The target is an LCCL domain-containing protein from Ciona intestinalis.

Target sequence: MASILAIQKLVDQIKLQLQPVVRVDCVTQDKNIWAGKYLALCPANCNNLTIASLKLWGFLVYTGDSRICQAAIHSGNLNATGGLVKIEKTTGVQKYFGITRNGLTSRSSTFYPSSFQVKPAV

Starting minibinder sequence: SEEERRRRVREEYRRKFERLKREGKASLRTVKALIAELAEELNPGAASAGRDDPDGAAGDYTEEDVALMIEMQNSLQ

Folding the sequences together gives this model.
């Protein structure tokens, strides 16, 4: 016999098993998102250079104050039409290496206390 | 030549990476450190300045350089 409470517990378990989806804009930084792993839903045109005066540092491993959707395009995990990418937070590192890739230029950085990687959503 | 130098550096770091894997020492921390060393050796001094210094803006990396870095990172998935 399923109760309303039993159904609610099942729904809560399903939510915990799903990665959160966070709708972001082109300037949202990873440090502003609390989850350690999440799917970011990025809008189109986050490679627009008028917004690209730029919070983007690193490659493969980006500083936590880098813009999620710019990093997603820069890393090759998203194109200019936007969409979903997976973001995984990691610890900070002592050096981040900048590179020009996919129409965006990231800068090098010295130590930053937190990082993230961009991975395909699926 | 510069192309040959970069090829030798990539081969050196591929060997270091394979050793890390064989010894069971490949982790997020160790592979990230190895990628950072590779990036520095391919373009020495590119990250020597702070976050806003023009001299530390970006290094020039070839498609082969990037492919190796991506391969090393993806091994941790």
């Amino acid at each position: 016999m399923a109760s309303i409470l039993a159904i609610q517990k099942l729904v809560d378990q399903i939510k915990l098993q799903l990665q959160p989806v966070v709708r972001v804009d082109c300037v949202t930084q990873d440090k502003n998102i609390w989850a350690g792993k999440y799917l970011a839903l990025c809008p189109a045109n986050c490679n627009n250079l008028t917004i690209a005066s730029l919070k983007l540092w690193g490659f493969l491993v980006y500083t936590g104050d880098s813009r999620i959707c710019q990093a997603a395009i820069h890393s090759g995990n998203l194109n200019a039409t936007g969409g979903l990418v997976k973001i995984e937070k990691t610890t900070g590192v002592q050096k981040y290496f900048g590179i020009t890739r996919n129409g965006l230029t990231s800068r090098s950085s010295t130590f930053y206390p937190s990082s993230f990687q961009v991975k395909p959503a699926v | 030549s510069e192309e040959e130098r970069r090829r030798r550096v990539r081969e050196e770091y591929r060997r270091k990476f394979e050793r890390l894997k064989r010894e069971g020492k490949a982790s997020l921390r160790t592979v990230k450190a190895l990628i950072a060393e590779l990036a520095e050796e391919l373009n020495p001094g590119a990250a020597s300045a702070g976050r806003d210094d023009p001299d530390g803006a970006a290094g020039d990396y070839t498609e082969e350089d990037v492919a190796l870095m991506i391969e090393m990172q993806n091994s941790l998935q």

All structures and binding outcomes here were predicted by computer, not measured.

The first variant made the change Ala46Gly in a binder loop, where alanine only grazed the target's Ser108. It was predicted to be harmless. Glycine made no lasting contact, suggesting that the methyl group had contributed little. The starting design remained the parent, the best design so far, which only an improvement could replace.

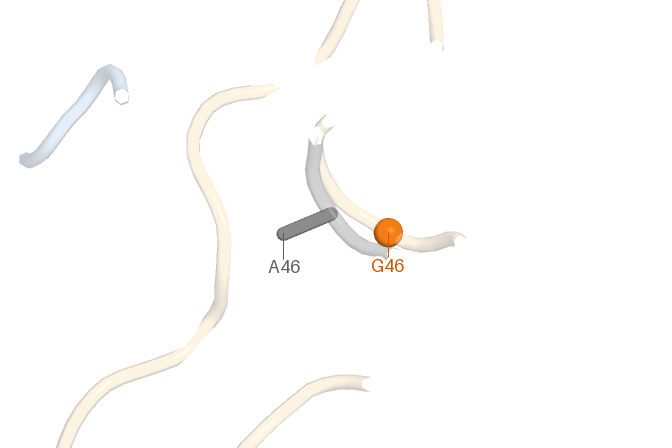
Ala46Gly, with no target residue near enough to draw; close-ups show old side chains gray, new ones orange and target residues blue. These views use one predicted model apiece and draw its polar contacts as dashes; some don't hold up in repeat predictions, and the text doesn't count them.

Ala58Trp replaced a loop alanine that rested against the target's Ile99. This variant scored below the parent and could not be placed reliably on the target. A site that accommodated a methyl group may have lacked room for an indole ring.

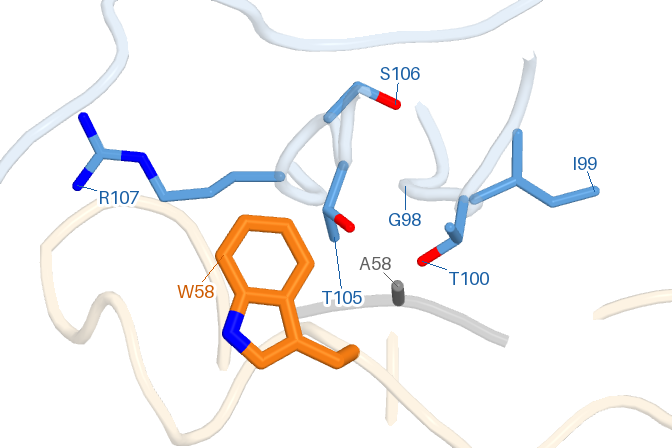
Ala58Trp beside target residues Gly98, Ile99 and Thr105.

Ala57Glu and Ala58Gln came together. The binder's Ala57 shared a backbone hydrogen bond with target Ser108, while its neighbour touched target Ile99. The pair was expected to hurt, and no dependable binding arrangement emerged. Longer side chains perhaps kept the loop from lying close, though neither change was tested alone.

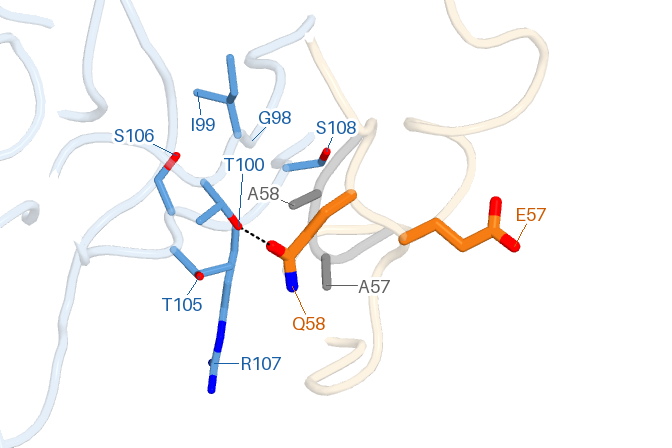
Ala57Glu and Ala58Gln near the target's Ile99 and Ser108.

Next, Arg51Ser was paired with Gly59Thr. The binder's Arg51 reached from the loop to lie against target Trp57, Ser109 and Tyr112, forming hydrogen bonds with Trp57, Thr63 and Ser109 and a salt bridge with Asp65. Binder Gly59 bonded backbone to backbone with target Gly98. The modelled interface deteriorated, leaving the binder's position uncertain. Either losing the arginine's network or crowding the glycine's site could have been responsible.

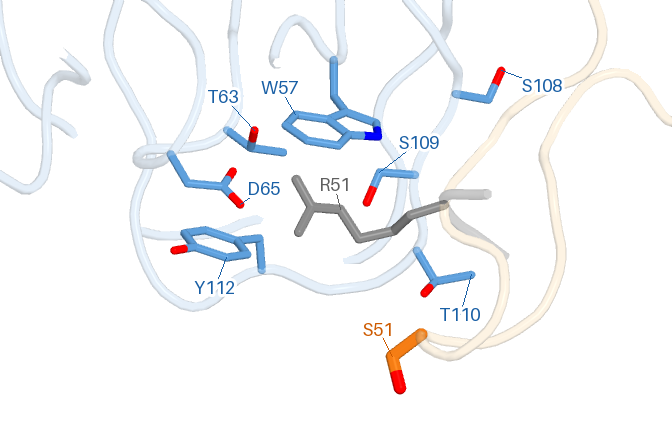
Arg51Ser, laid onto the parent's pose, with target Trp57, Thr63, Asp65 and Tyr112.

At the binder's C-terminus, Gln77Val replaced a glutamine that brushed the target's Lys119. The variant scored level with the parent. Valine found no steady partner, and so marginal a contact had probably offered little to lose.

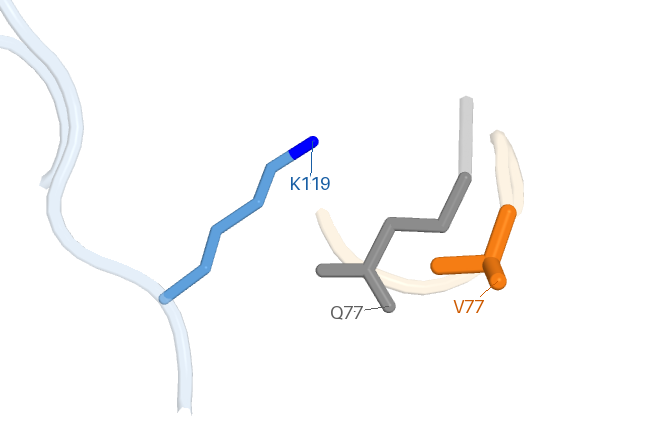
Gln77Val next to the target's Lys119.

Gln73His altered the binder's third helix, where glutamine leaned on target Leu60. The modelled interface improved, and this variant became the parent. Histidine kept that contact and added a hydrogen bond to target Gln117, although binder Ile35 lost its packing against Leu60. A ring able both to pack and to hydrogen-bond plausibly suited this partly polar patch.

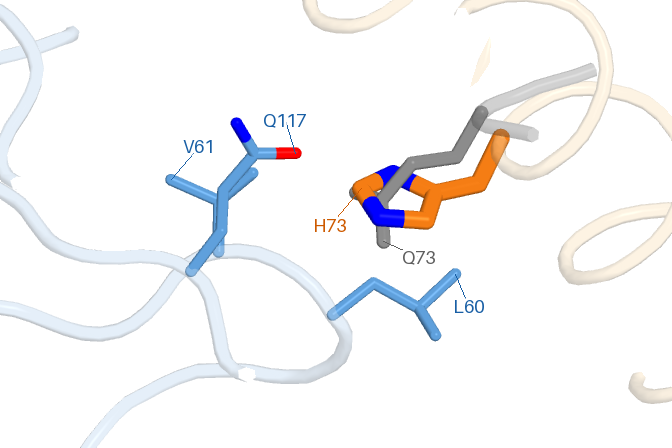
Gln73His among target residues Leu60, Val61 and Gln117.

Arg51Asn changed only the loop arginine, with its salt bridge to target Asp65 and its contacts around Trp57, Ser109 and Tyr112. It was predicted to be very harmful, and the model found no convincing placement. Asparagine, short and neutral, presumably could neither span the aromatic surface nor replace the charge pairing.

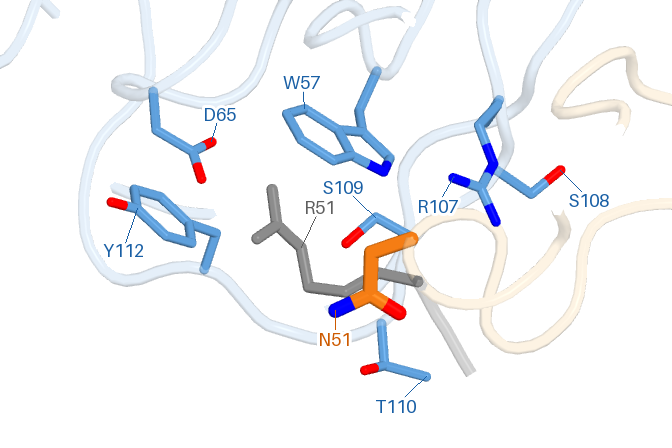
Arg51Asn, overlaid on the parent's pose, with target Trp57, Asp65, Ser109 and Tyr112.

In the binder's second helix, Ala39Glu replaced an alanine nestled against target Phe97. The variant scored far below the parent, with no trustworthy docked structure. Pressing a larger, charged group onto a nonpolar ring probably cost both space and hydration.

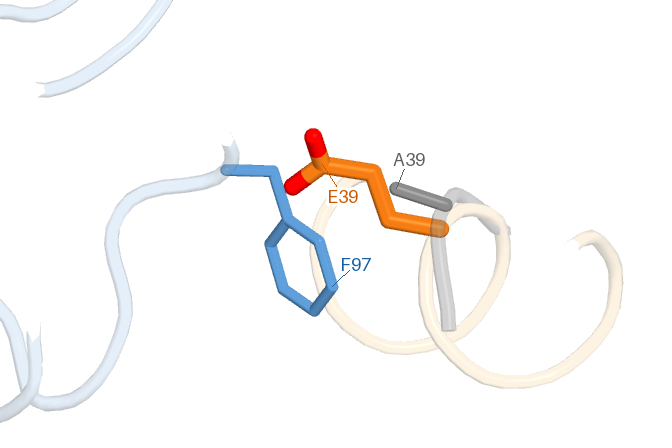
Ala39Glu facing the target's Phe97.

One helical turn earlier, Ala36Val changed another alanine touching target Phe97. This was predicted to be helpful and was carried forward. Valine packed against target Lys95, which gained a salt bridge with binder Glu40. In the binder's loop, Gly56 lost a backbone hydrogen bond to target Ser108, and Ala58 lost contact with target Gly98. The extra nonpolar bulk may have steadied the lysine enough to outweigh those losses.

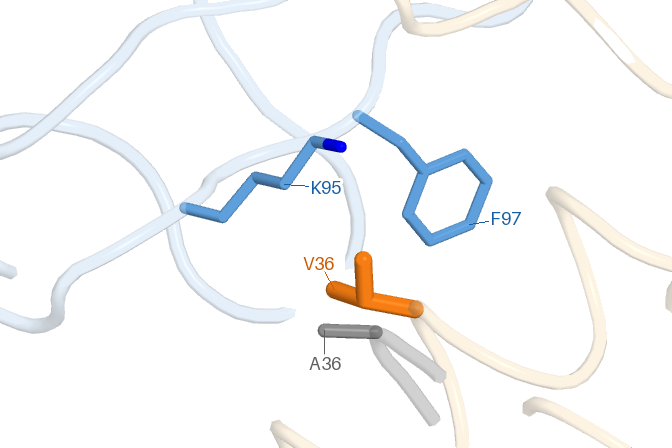
Ala36Val with the target's Lys95 and Phe97.

Leu28Ile reshaped a second-helix side chain that lay against target Thr90 and Gln117. The modelled interface deteriorated. Isoleucine only skimmed those residues, suggesting that branching nearer the backbone sacrificed useful reach, even with hydrophobicity preserved.

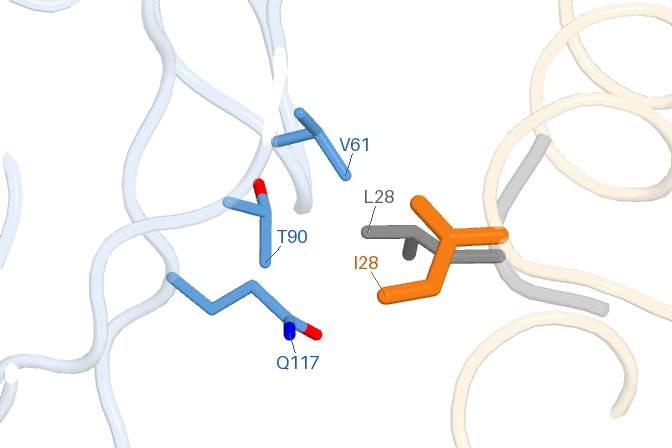
Leu28Ile near target Val61, Thr90 and Gln117.

Gly50Asn and His73Ile were tried jointly. The loop glycine scarcely met target Ser108, whereas the histidine touched target Leu60 and Gln117 and hydrogen-bonded to the latter. Together they were expected to hurt badly, and the binder's placement became unreliable. Losing the histidine's polar contact was a plausible cause, but so was losing glycine's backbone freedom.

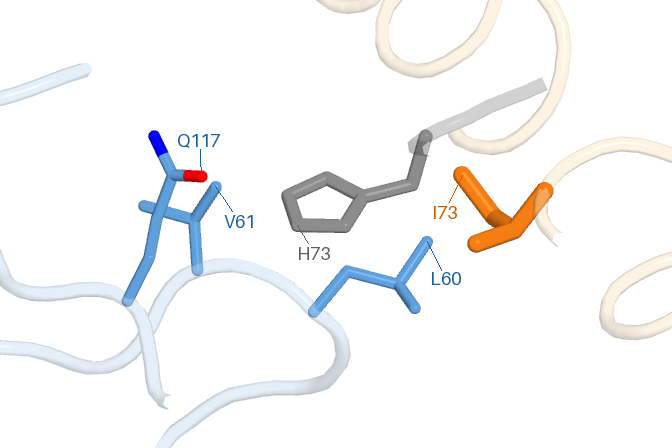
His73Ile beside target Leu60, Val61 and Gln117.

Ala39Asp returned to the alanine facing target Phe97. It scored far below the parent and yielded no credible complex. Aspartate thus fared like the longer glutamate, consistent with a snug, nonpolar site, although these variants did not separate size from charge.

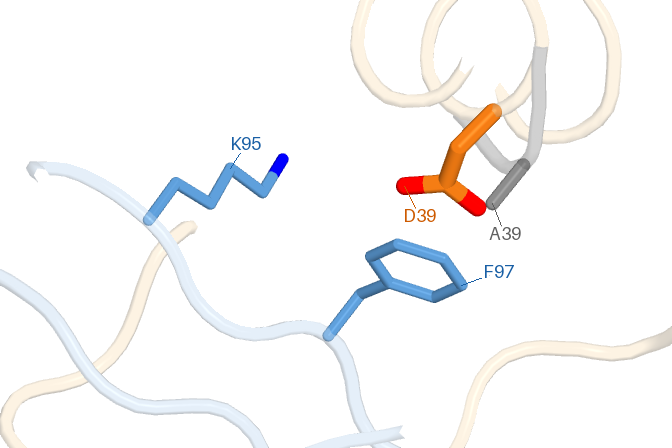
Ala39Asp alongside the target's Lys95 and Phe97.

Glu40Leu replaced the second-helix glutamate that formed a salt bridge with target Lys95. The change was predicted to be harmless, but brought no gain and was not kept. Leucine packed against the lysine instead, so the charge pairing appeared dispensable.

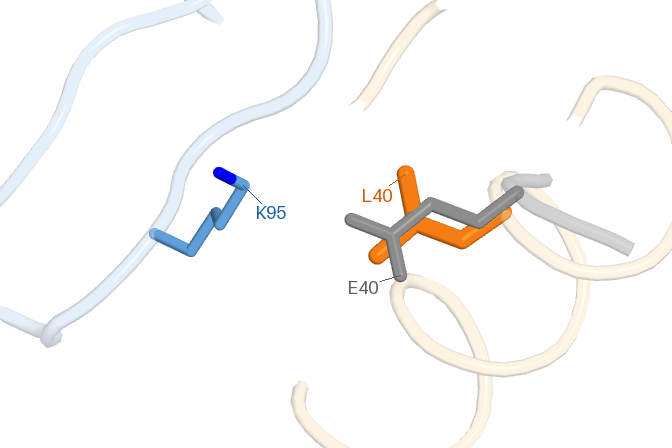
Glu40Leu opposite the target's Lys95.

On the third helix, Val66Gln changed a valine in contact with target Phe59 and Arg101. The variant scored about the same as the parent, and valine stayed. Glutamine touched target Ile99 and hydrogen-bonded to Arg101, apparently an even trade.

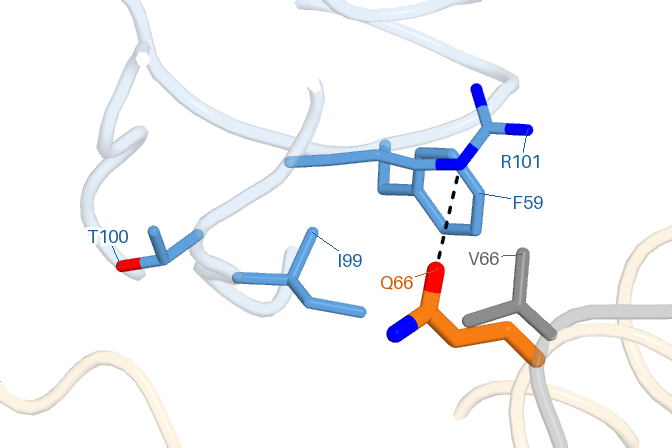
Val66Gln amid target Phe59, Ile99 and Arg101.

Lys32Tyr, in the second helix, was combined with Glu63Asp, in the third. The lysine had lain across target Val61 and Val93, and the glutamate had formed a salt bridge with target Arg101. The modelled interface improved greatly, and both changes entered the parent. Tyrosine retained the valine contacts, reached target Phe97 and hydrogen-bonded to the backbone of target Lys95, while aspartate had no persistent partner. Elsewhere, binder Ile35 regained target Leu60, and binder His73 stopped packing against target Gln117 but kept its hydrogen bond. An aromatic ring filling a hydrophobic patch seemed the likelier explanation, though neither change was isolated.

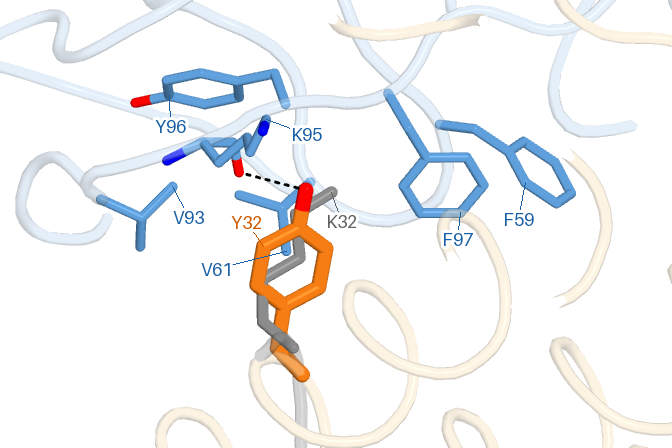
Lys32Tyr with target Val61, Val93, Lys95 and Phe97.

Ala46Val enlarged the loop alanine at the fringe of target Ser108. It was expected neither to help nor to hurt, and was set aside. Valine also made only glancing contact, which, like the glycine result, suggested a peripheral position.

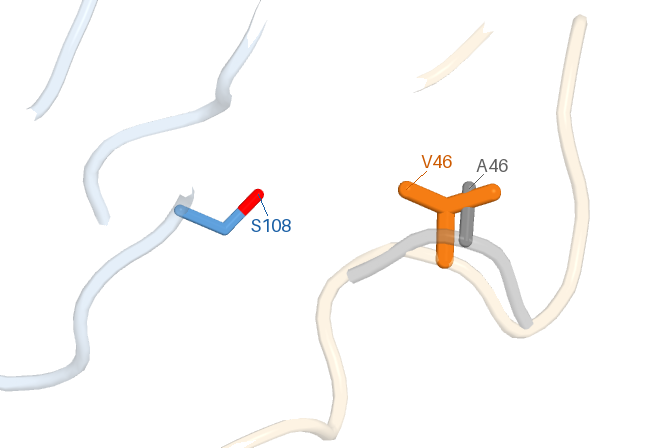
Ala46Val near the target's Ser108.

Leu28Met accompanied His73Glu. The leucine had touched target Thr90 and Gln117, while the histidine had rested on target Leu60 and hydrogen-bonded to Gln117. The combination was predicted to be harmful. Methionine contacted target Leu60, Val61 and Gln117, and glutamate kept Leu60 while forming a salt bridge with target Arg101. These gains may not have repaid the lost Thr90 packing and Gln117 hydrogen bond, or the lost bond between binder Arg29 and target Thr91. Each change's share remained unknown.

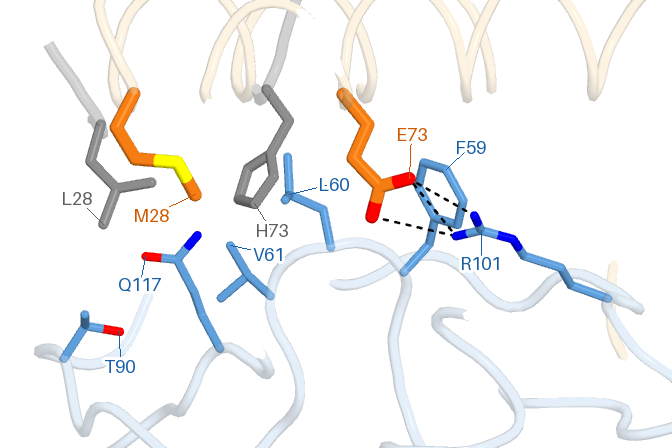
Leu28Met and His73Glu with target Leu60, Thr90, Arg101 and Gln117.

Tyr32His exchanged the ring that covered target Val61, Val93 and Phe97 and bonded to the Lys95 backbone. This variant scored on a par with the parent, which kept its tyrosine. Histidine preserved the valine contacts and the hydrogen bond, perhaps the features that mattered most here, but missed Phe97. Binder His73 regained packing on target Gln117, while binder Arg29, Val36 and Gly59 lost their respective links to target Thr91, Phe97 and Gly98. The contacts did not fully explain why those losses cost so little.

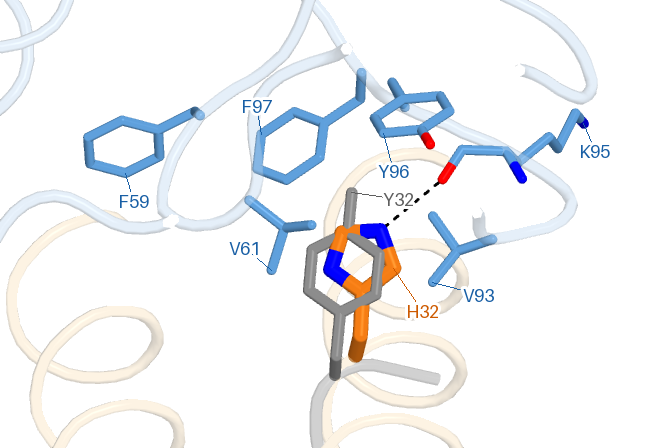
Tyr32His among target Val61, Val93, Lys95 and Phe97.

Glu40Thr replaced the glutamate that both packed against target Lys95 and paired with its charge. The change was predicted to be harmless and was not adopted. Threonine made no stable contact, so the salt bridge had probably added little, as is common when water competes for charged groups.

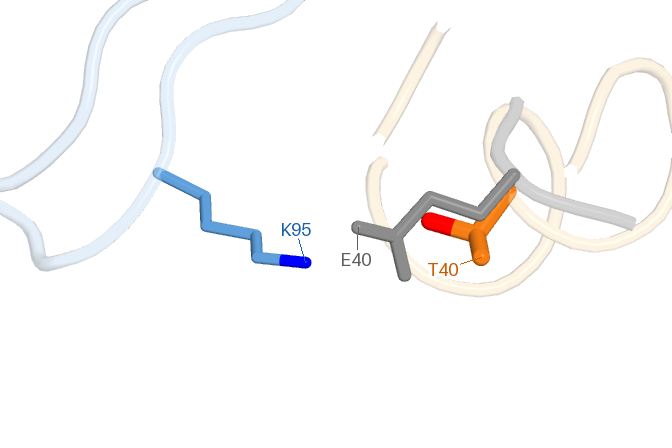
Glu40Thr beside the target's Lys95.

The best design carried Lys32Tyr, Ala36Val, Glu63Asp and Gln73His. It scored far above the starting design, and its interface was modelled with confidence.

Final sequence: SEEERRRRVREEYRRKFERLKREGKASLRTVYALIVELAEELNPGAASAGRDDPDGAAGDYTDEDVALMIEMHNSLQ

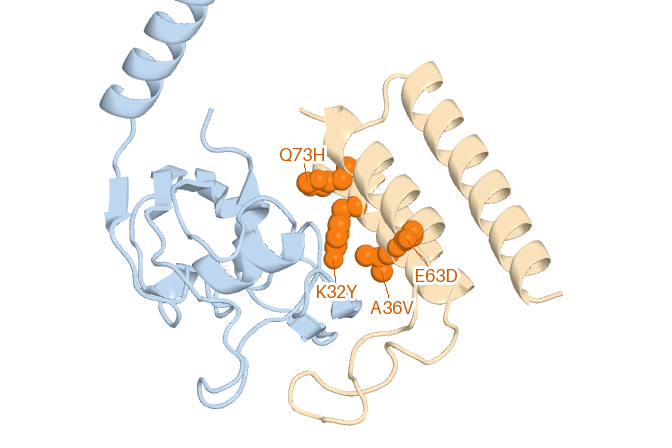
The whole final complex, with the target pale blue, the binder pale orange and side chains differing from the start as orange spheres.

Overall, the predictions favored a binder whose second helix fitted closely over the target's Val61, Val93 and Phe97. That meant a ring able to hydrogen-bond to the target backbone at binder position 32, either tyrosine or histidine, with valine at 36 and a small alanine at 39. Leucine was preferred at 28, against target Thr90 and Gln117. On the third helix, histidine at 73 combined packing on target Leu60 with a hydrogen bond to Gln117. In the binder's loop, the predictions favored a long, positive arginine at 51, facing target Trp57 and Asp65, and a small residue at 58; support for small residues at 57 and 59 came only from paired changes.

The changes predicted to be worth avoiding were acidic residues at binder position 39, shortening Arg51, bulk at 58 and isoleucine at 28. Isoleucine and glutamate at 73 were also suspect, though neither was tried alone. Binder positions 40, 46, 66 and 77 tolerated the replacements tried, with no gain in predicted binding.